Designing a helical minibinder against an EcoRII C-terminal domain protein

How can a small protein cover exposed hydrophobic side chains while also satisfying the charged groups around them? That was the problem posed by this site on a bacterial protein containing the C-terminal domain of the type II restriction endonuclease EcoRII, where phenylalanines and leucines lay among acidic and basic residues.

Target sequence: MLWMNQEERLFRRLERHIVEKRLRDGFLNDEATDVDGFIKFSLSIQNRRKSRAGYALENHIEEIFIQNKILYNREARTENKSKPDFIFPHIDNYLDFDYPAKYLNMLAAKTTCKDRWRQILTEADRIPEKHLLTLEPGISENQTNEMIVQNVKLIVPSSLKESYTERQRSWLMNLNEFISILSRKQTIKIP

Starting binder, 94 residues long: SKEKIEKQKKILIEILEDDKEEIETLLKLAEKLKKGDKKLYTKLLKKMLKVADKLIERVKEAKTKEEVKKVLKQVNEFSQFLQSVKREVESLLQ

A model of the two together, with the target as the first chain:
């Protein structure tokens, strides 16, 4: 787990300067509804921020998805004010009700869970089985039993499986298994 | 189907309305920023309210699946940018 470093704070200040310059110079057609110009501007800022932003765990997982050619959207907004950490294969598919829900997946990433894993139960209504990746060793059997009841599938790195009981390990999933499920779903042509 | 397209458009409008609520909250938070940052983020957030309203219009005007798909991408990009702005404002208040 890595915290935001000093380079990231400086990068945010450079972005501030770019935003200030753009606002001071005016967007072309500031009052004329230049939505396309604003979206292009926002994409350039976001692309810079994504390489520097946020949670180290989500960043590492995203890199793994890229290396394995997994299609995804990160932190996309959905219904009911929810924002799942990852949606597969894309938010476009999630919001398209002609797209079969069985080919959709979501993943929440939490360095530690405690009781906060329950927050994911209300995310992504179209996806009944929630996947949760954690780095927390030795979550109690009471907690994982509740996850099973609530249709939450727990993913832990293989190196942490030894901290779980034999009963838990028979149910747990590692990240490679999750990637295989995604990859298989994403290579299937949908009629 | 028309029913599925209208459902998709309804959700997109819901997302944009939720984004507008968040922008209003961020405008109040931006009042607590230092003078230079306050001016910058207040201007940016007010511009974003106007963009959100125009995106709502685009969602309402979209009639075909392809038109909705195009505006959906714009809504998603807008919402993600809003999250970046939120993180920056909150970081500056710490």
């Amino acid at each position: 787990m890595l915290w935001m470093n000093q380079e990231e704070r400086l990068f945010r200040r450079l972005e501030r300067h770019i935003v200030e310059k753009r606002l001071r110079d005016g967007f072309l057609n500031d009052e004329a509804t230049d939505v396309d110009g604003f979206i292009k501007f926002s994409l350039s800022i976001q692309n810079r921020r994504k390489s520097r932003a946020g949670y180290a765990l989500e960043n590492h997982i995203e890199e793994i998805f890229i290396q394995n050619k997994i299609l995804y959207n990160r932190e996309a907004r959905t219904e009911n004010k929810s924002k799942p950490d990852f949606i597969f294969p894309h938010i476009d598919n999630y919001l398209d009700f002609d797209y079969p829900a069985k080919y959709l997946n979501m993943l929440a990433a939490k360095t530690t869970c405690k009781d906060r894993w329950r927050q994911i139960l209300t995310e992504a209504d179209r996806i009944p089985e929630k996947h949760l990746l954690t780095l927390e060793p030795g979550i109690s059997e009471n907690q994982t039993n509740e996850m099973i009841v609530q249709n939450v599938k727990l993913i832990v790195p293989s190196s942490l499986k030894e901290s779980y009981t034999e009963r838990q390990r028979s149910w747990l999933m590692n990240l490679n298994e999750f990637i295989s499920i995604l990859s298989r779903k994403q290579t299937i042509k949908i009629p | 189907s028309k029913e599925k397209i209208e459902k998709q458009k309804k959700i997109l409008i819901e997302i944009l309305e939720d984004d507008k609520e968040e922008i209003e909250t961020l405008l109040k938070l931006a009042e607590k920023l230092k003078k230079g940052d306050k001016k910058l983020y207040t201007k940016l957030l007010k511009k974003m309210l106007k963009v959100a309203d125009k995106l709502i219009e685009r969602v309402k005007e979209a009639k075909t699946k392809e038109e909705v798909k195009k505006v959906l991408k714009q809504v998603n990009e807008f919402s993600q940018f809003l999250q970046s702005v939120k993180r920056e404002v909150e970081s500056l208040l710490q």

All structures and outcomes described here were computed, by predicting each complex and scoring its interface, and none was measured. Initially, binder helix 1 ran along the target loops bearing R77 and F97, helix 2 covered target V35 and F38, and helix 3 reached from target F38 toward a more polar surface. Below, target residues are labelled as such, and all others belong to the binder. Each mutant was made from, and compared with, the best design so far, called the baseline.

1. Q8S, in helix 1, was predicted to bind more tightly. Serine kept the glutamine's hydrogen bond to the backbone of target L95 while giving up its packing there. Meanwhile, L72 met target I91 and K73 formed a salt bridge with target D92, suggesting that the shorter side chain let neighbouring surfaces settle together. This mutant became the baseline.

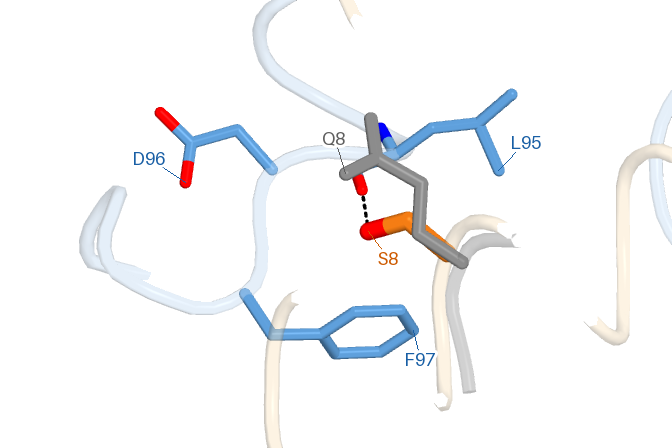
Q8S beside target L95, D96 and F97, with the old side chain in gray, the new in orange and target residues in blue. Throughout, dashed lines are the polar contacts of just the one model drawn; the discussion ignores those that don't recur across predictions.

2. I11S+L12E, also in helix 1, was far inferior by the score. I11 had rested against target E79, L95 and F97, while L12 had only grazed target L95. The mutant could not be placed reliably on the target. Losing hydrophobic cover or disturbing the binder's own fold could explain this, but neither change was tested alone.

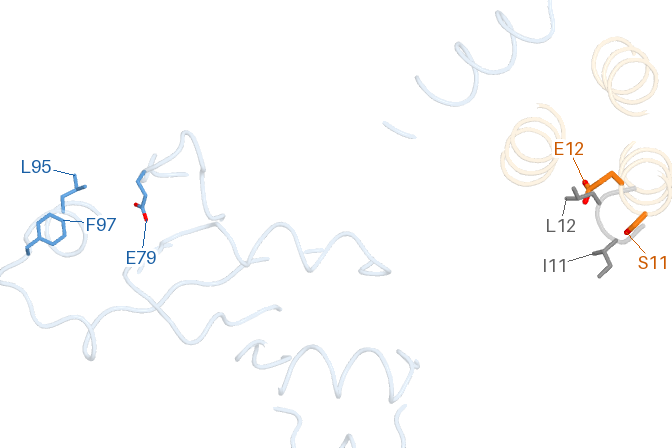
I11S+L12E near target E79, L95 and F97.

3. With S8K+E88D, predicted affinity fell steeply. S8 had bonded to the backbone of target L95, and E88 in helix 3 had made only marginal contact with target R12. Again, no dependable binding arrangement emerged. A long, charged lysine may have fitted poorly at position 8, although the shortened acid could also have contributed.

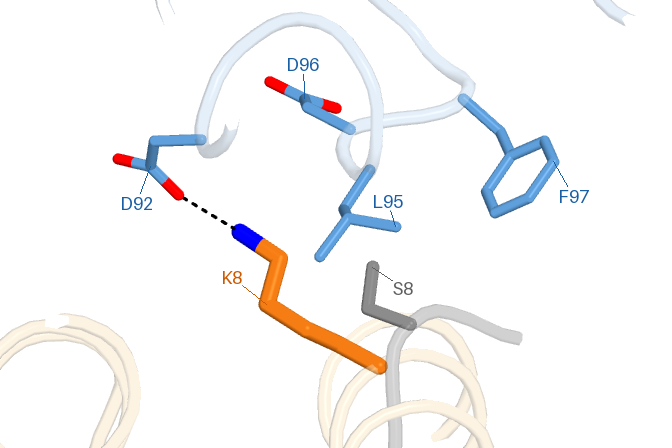
S8K with target D92, L95, D96 and F97.

4. S84Q, in helix 3, left predicted affinity about the same. Glutamine lay against target Q46 and R49, which serine had scarcely reached, and E88 gained a salt bridge with target R49. These additions brought no clear benefit, and the change was not kept.

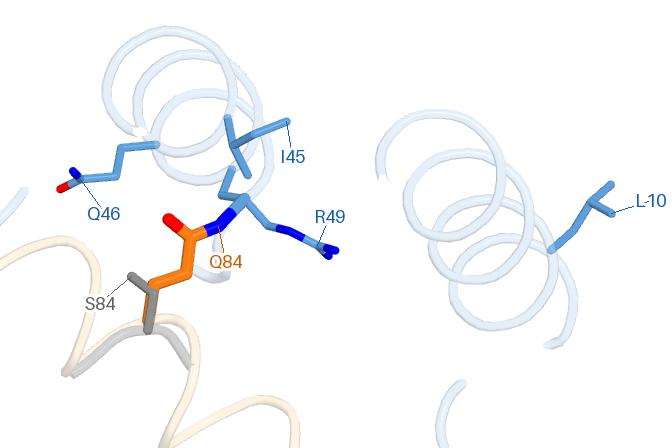
S84Q among target L10, I45, Q46 and R49.

5. L55M, in helix 2, was level with the baseline by the score. Both side chains leaned on target V35, so flexible, nonpolar methionine apparently did the same job as leucine. L55 stayed.

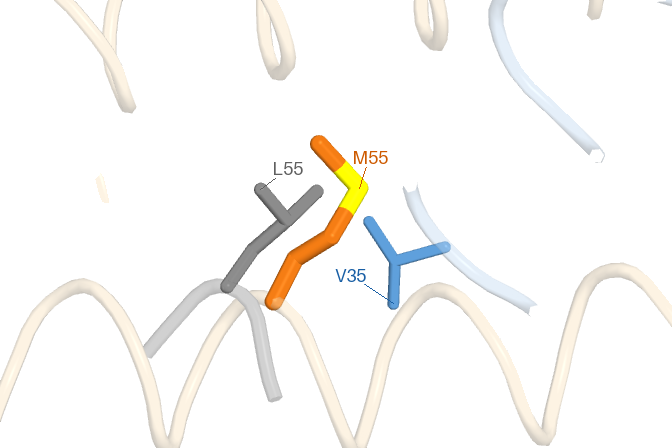
L55M next to target V35.

6. F78L+S91A, both in helix 3, was superior by the score. F78 had sat against target F38, whereas the smaller leucine only brushed target F38 and I39. A91 found a nonpolar partner in target M4, where serine had had no consistent contact. In helix 2, L44 reached target L23 and K47 paired with target D34. The helices may have seated better, though the credit could not be divided. Both changes entered the baseline.

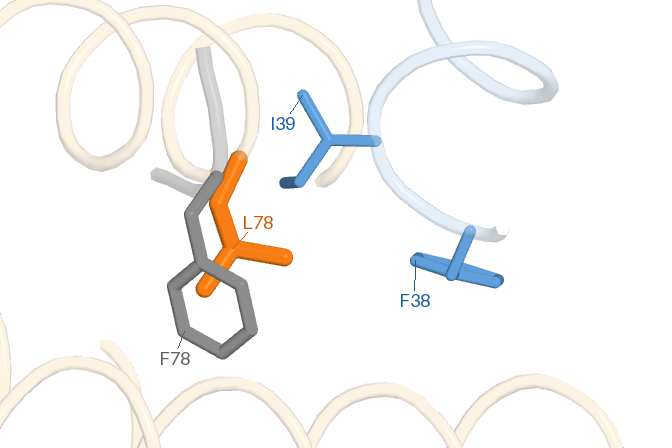
F78L facing target F38 and I39.

7. R58K+R87Y was predicted to bind about as tightly as the baseline. In helix 2, lysine lost the arginine's salt bridge to target D36 and most of its contact with target V35. In helix 3, tyrosine exchanged a salt bridge to target E75 for packing against target S51 and R52, and the binder shifted. Gains and losses may have cancelled, and neither change was retained.

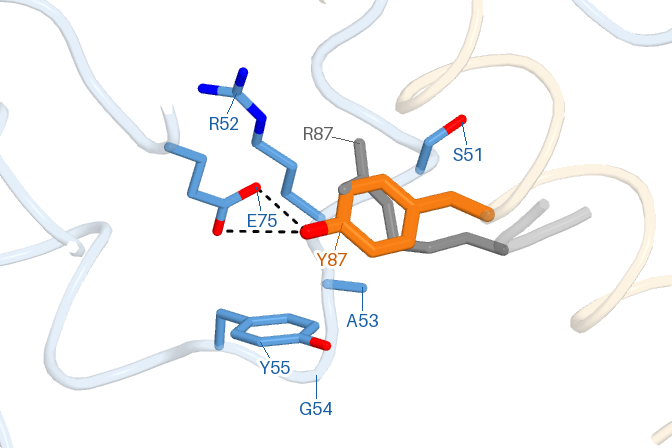
R87Y with target S51, R52, Y55 and E75.

8. R58Q+L92Y made no appreciable difference to predicted affinity. Glutamine also gave up the salt bridge to target D36 and hardly reached target V35. In helix 3, L92 had skimmed target M4, while tyrosine formed a hydrogen bond with target R16. Either the R58 bridge mattered little or its loss was offset. The baseline stood.

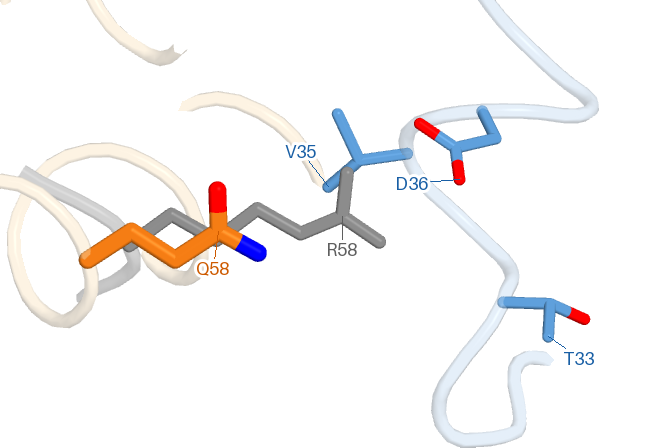
R58Q near target T33, V35 and D36.

9. L40H+E77W was predicted to bind more weakly. In helix 2, L40 had lain against target F11 and R16, but histidine made only glancing contacts elsewhere. In helix 3, tryptophan spread beyond the glutamate's partner, target I39, onto target F38, S42, L43 and Q46. The binder moved, D37 lost its salt bridge to target R16, and L44 left target L23 and F38. The larger contact on one helix seemed to come at another's expense.

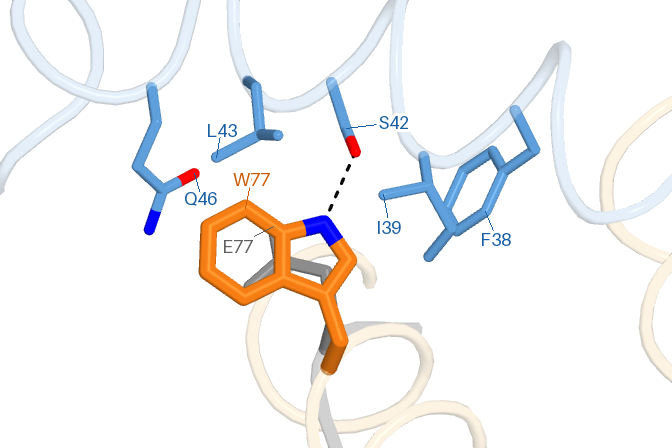
E77W among target F38, I39, S42, L43 and Q46.

10. With Q83N+S84Q, in helix 3, predicted affinity rose. N83 preserved the hydrogen bond to target R77 and the packing against target K83, and added a bond to the backbone of target E75. Q84 traded serine's hydrogen bond with target Q46 for one with target E15 and lay along target R49. Amides both donate and accept hydrogen bonds, which plausibly suited this patch of mixed charge. Since S84Q alone had been neutral on an earlier baseline, the gain may have needed N83 or the intervening changes. The pair was carried forward.

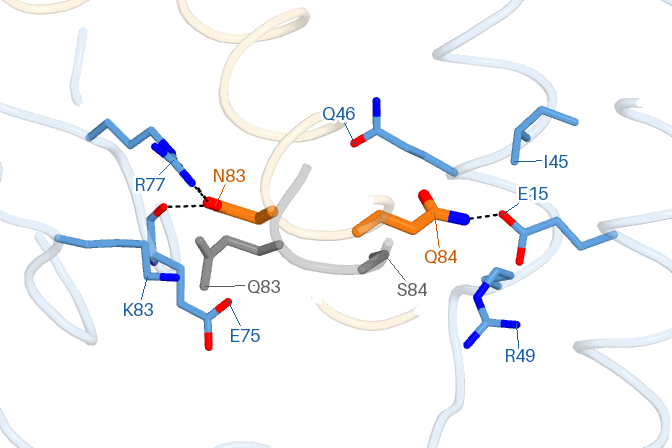
Q83N+S84Q with target E15, Q46, R49, E75, R77 and K83.

11. I11L+K43L was inferior by the score. L11 kept the isoleucine's contacts with target L95 and F97 and added target E79. In helix 2, position 43 moved from target L28 to target E20, L23 and R24. Nearby, L40 lost target L23 and V51 lost target V35, but with gains as well as losses, the contacts did not clearly explain the decline.

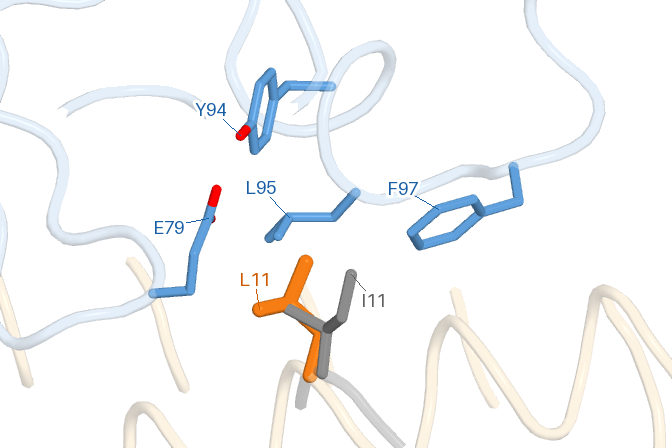
I11L beside target E79, Y94, L95 and F97.

12. N83W was predicted to bind far more weakly. Tryptophan rested on target Y55 and E75 but lost the asparagine's hydrogen bonds to target E75 and R77. L82 also parted from target R77, and the salt bridge between R87 and target E75 broke. This isolated change suggested that a bulky ring could not stand in for a compact amide within the polar network.

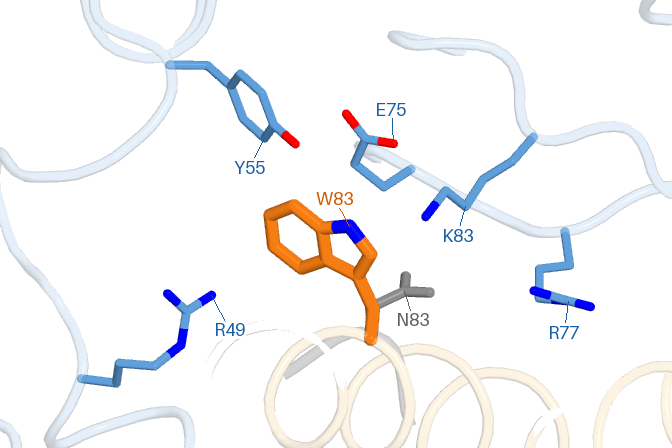
N83W among target R49, Y55, E75, R77 and K83.

13. For L12K+K65L, predicted affinity fell sharply. K65 in helix 3 had formed salt bridges with target D96 and D98, whereas leucine found no lasting partner. K12 made fuller contact with target L95 than leucine had, but I11 lost its hold on that residue. Removing a charge beside the acidic loop was one likely cost, and introducing one at hydrophobic position 12 may have been another.

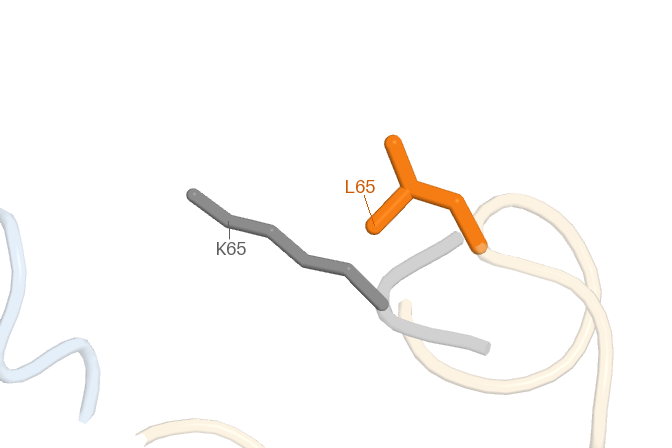
K65L, with the old binder laid onto the new pose and no target residue close enough to draw.

14. L72M, in helix 3, scored about the same as the baseline. Methionine covered target D92 and L95 just as leucine had, suggesting that either nonpolar chain could fill this space. L72 was retained.

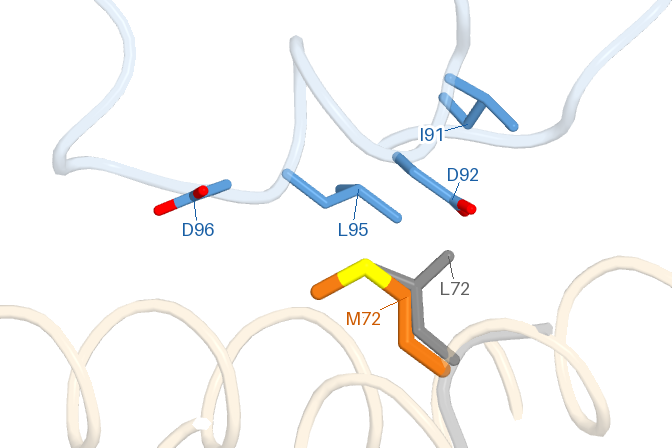
L72M near target I91, D92, L95 and D96.

15. With K47R+Q74N, predicted affinity held roughly steady. Arginine kept the lysine's contacts with target T33 and F38, lost target F27, and bonded to the backbone of target T33 and D34. In helix 3, the shorter N74 lost the hydrogen bond to target D36. These effects may have balanced, and the pair was set aside.

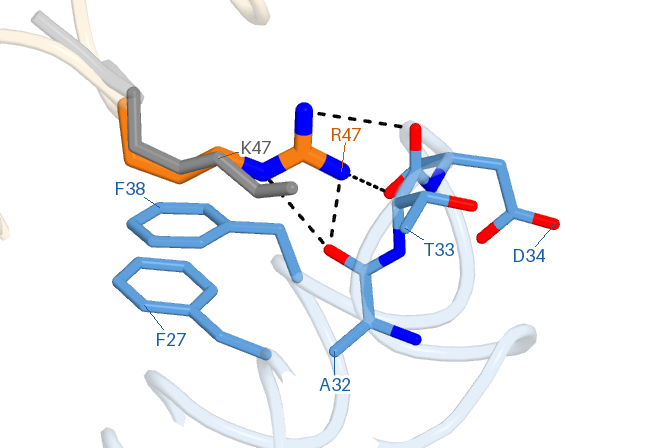
K47R with target F27, T33, D34 and F38.

16. K47V+E90K was comparable to the baseline by the score. Valine still touched target F27 and F38 and exchanged target T33 for target L28, which hinted that position 47 served mainly through its hydrocarbon portion. Position 90 in helix 3 had no regular target partner with either charge. Neither change was adopted.

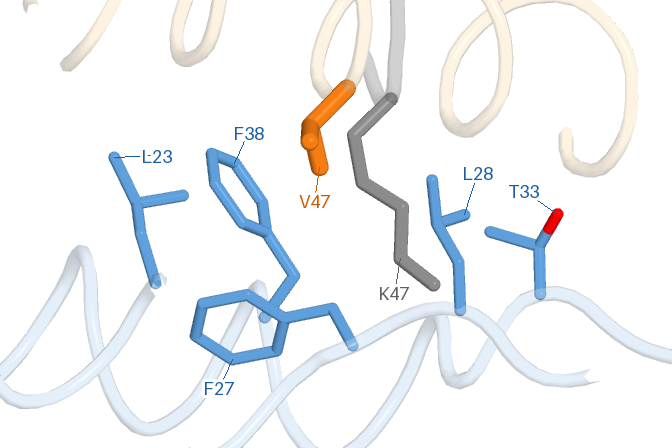
K47V among target L23, F27, L28, T33 and F38.

The best design was mutant 10, which carried Q8S+F78L+Q83N+S84Q+S91A. It was far superior to the start by the score, and its interface was predicted with confidence.

Final sequence: SKEKIEKSKKILIEILEDDKEEIETLLKLAEKLKKGDKKLYTKLLKKMLKVADKLIERVKEAKTKEEVKKVLKQVNELSQFLNQVKREVEALLQ

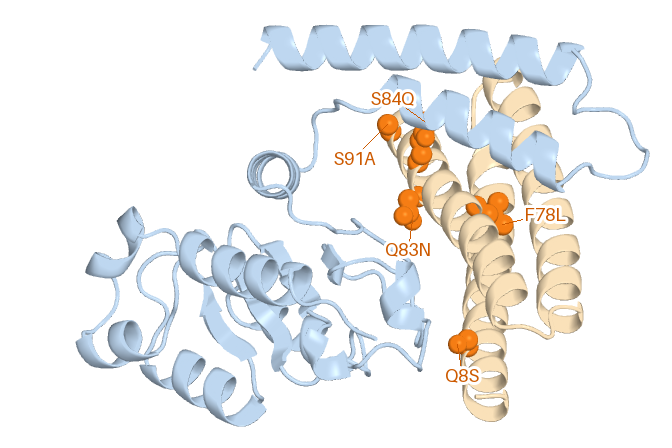
The final complex, with the target in pale blue, the binder in pale orange and side chains that differ from the start as orange spheres.

The predictions favored nonpolar cover for the target's hydrophobic patches: I11 and L72 around target L95, and L44, M48, V51, L55 and F81 over the surface formed by target V35 and F38. Complementary charges bordered these patches in the best model, with K4 and K65 at target D98, K65 also at target D96, and D19 and E22 at target R77. Many of these positions were never varied, so their roles rested on modelled contacts alone.

Among the positions tested, the predictions favored a small hydrogen-bonding residue at 8, leucine at 78 together with alanine at 91, and amides at 83 and 84 facing the target's mixed charges. Positions 55 and 72 accepted methionine, and 47 and 58 appeared tolerant within the pairs tried. The clearest thing to avoid was a bulky aromatic at 83. Paired changes also cautioned against making 11 and 12 polar or charged, placing lysine at 8, removing the charge at 65, or combining L40H+E77W or I11L+K43L. Overall, predicted binding was best served by modestly sized side chains that left the surrounding polar network largely intact.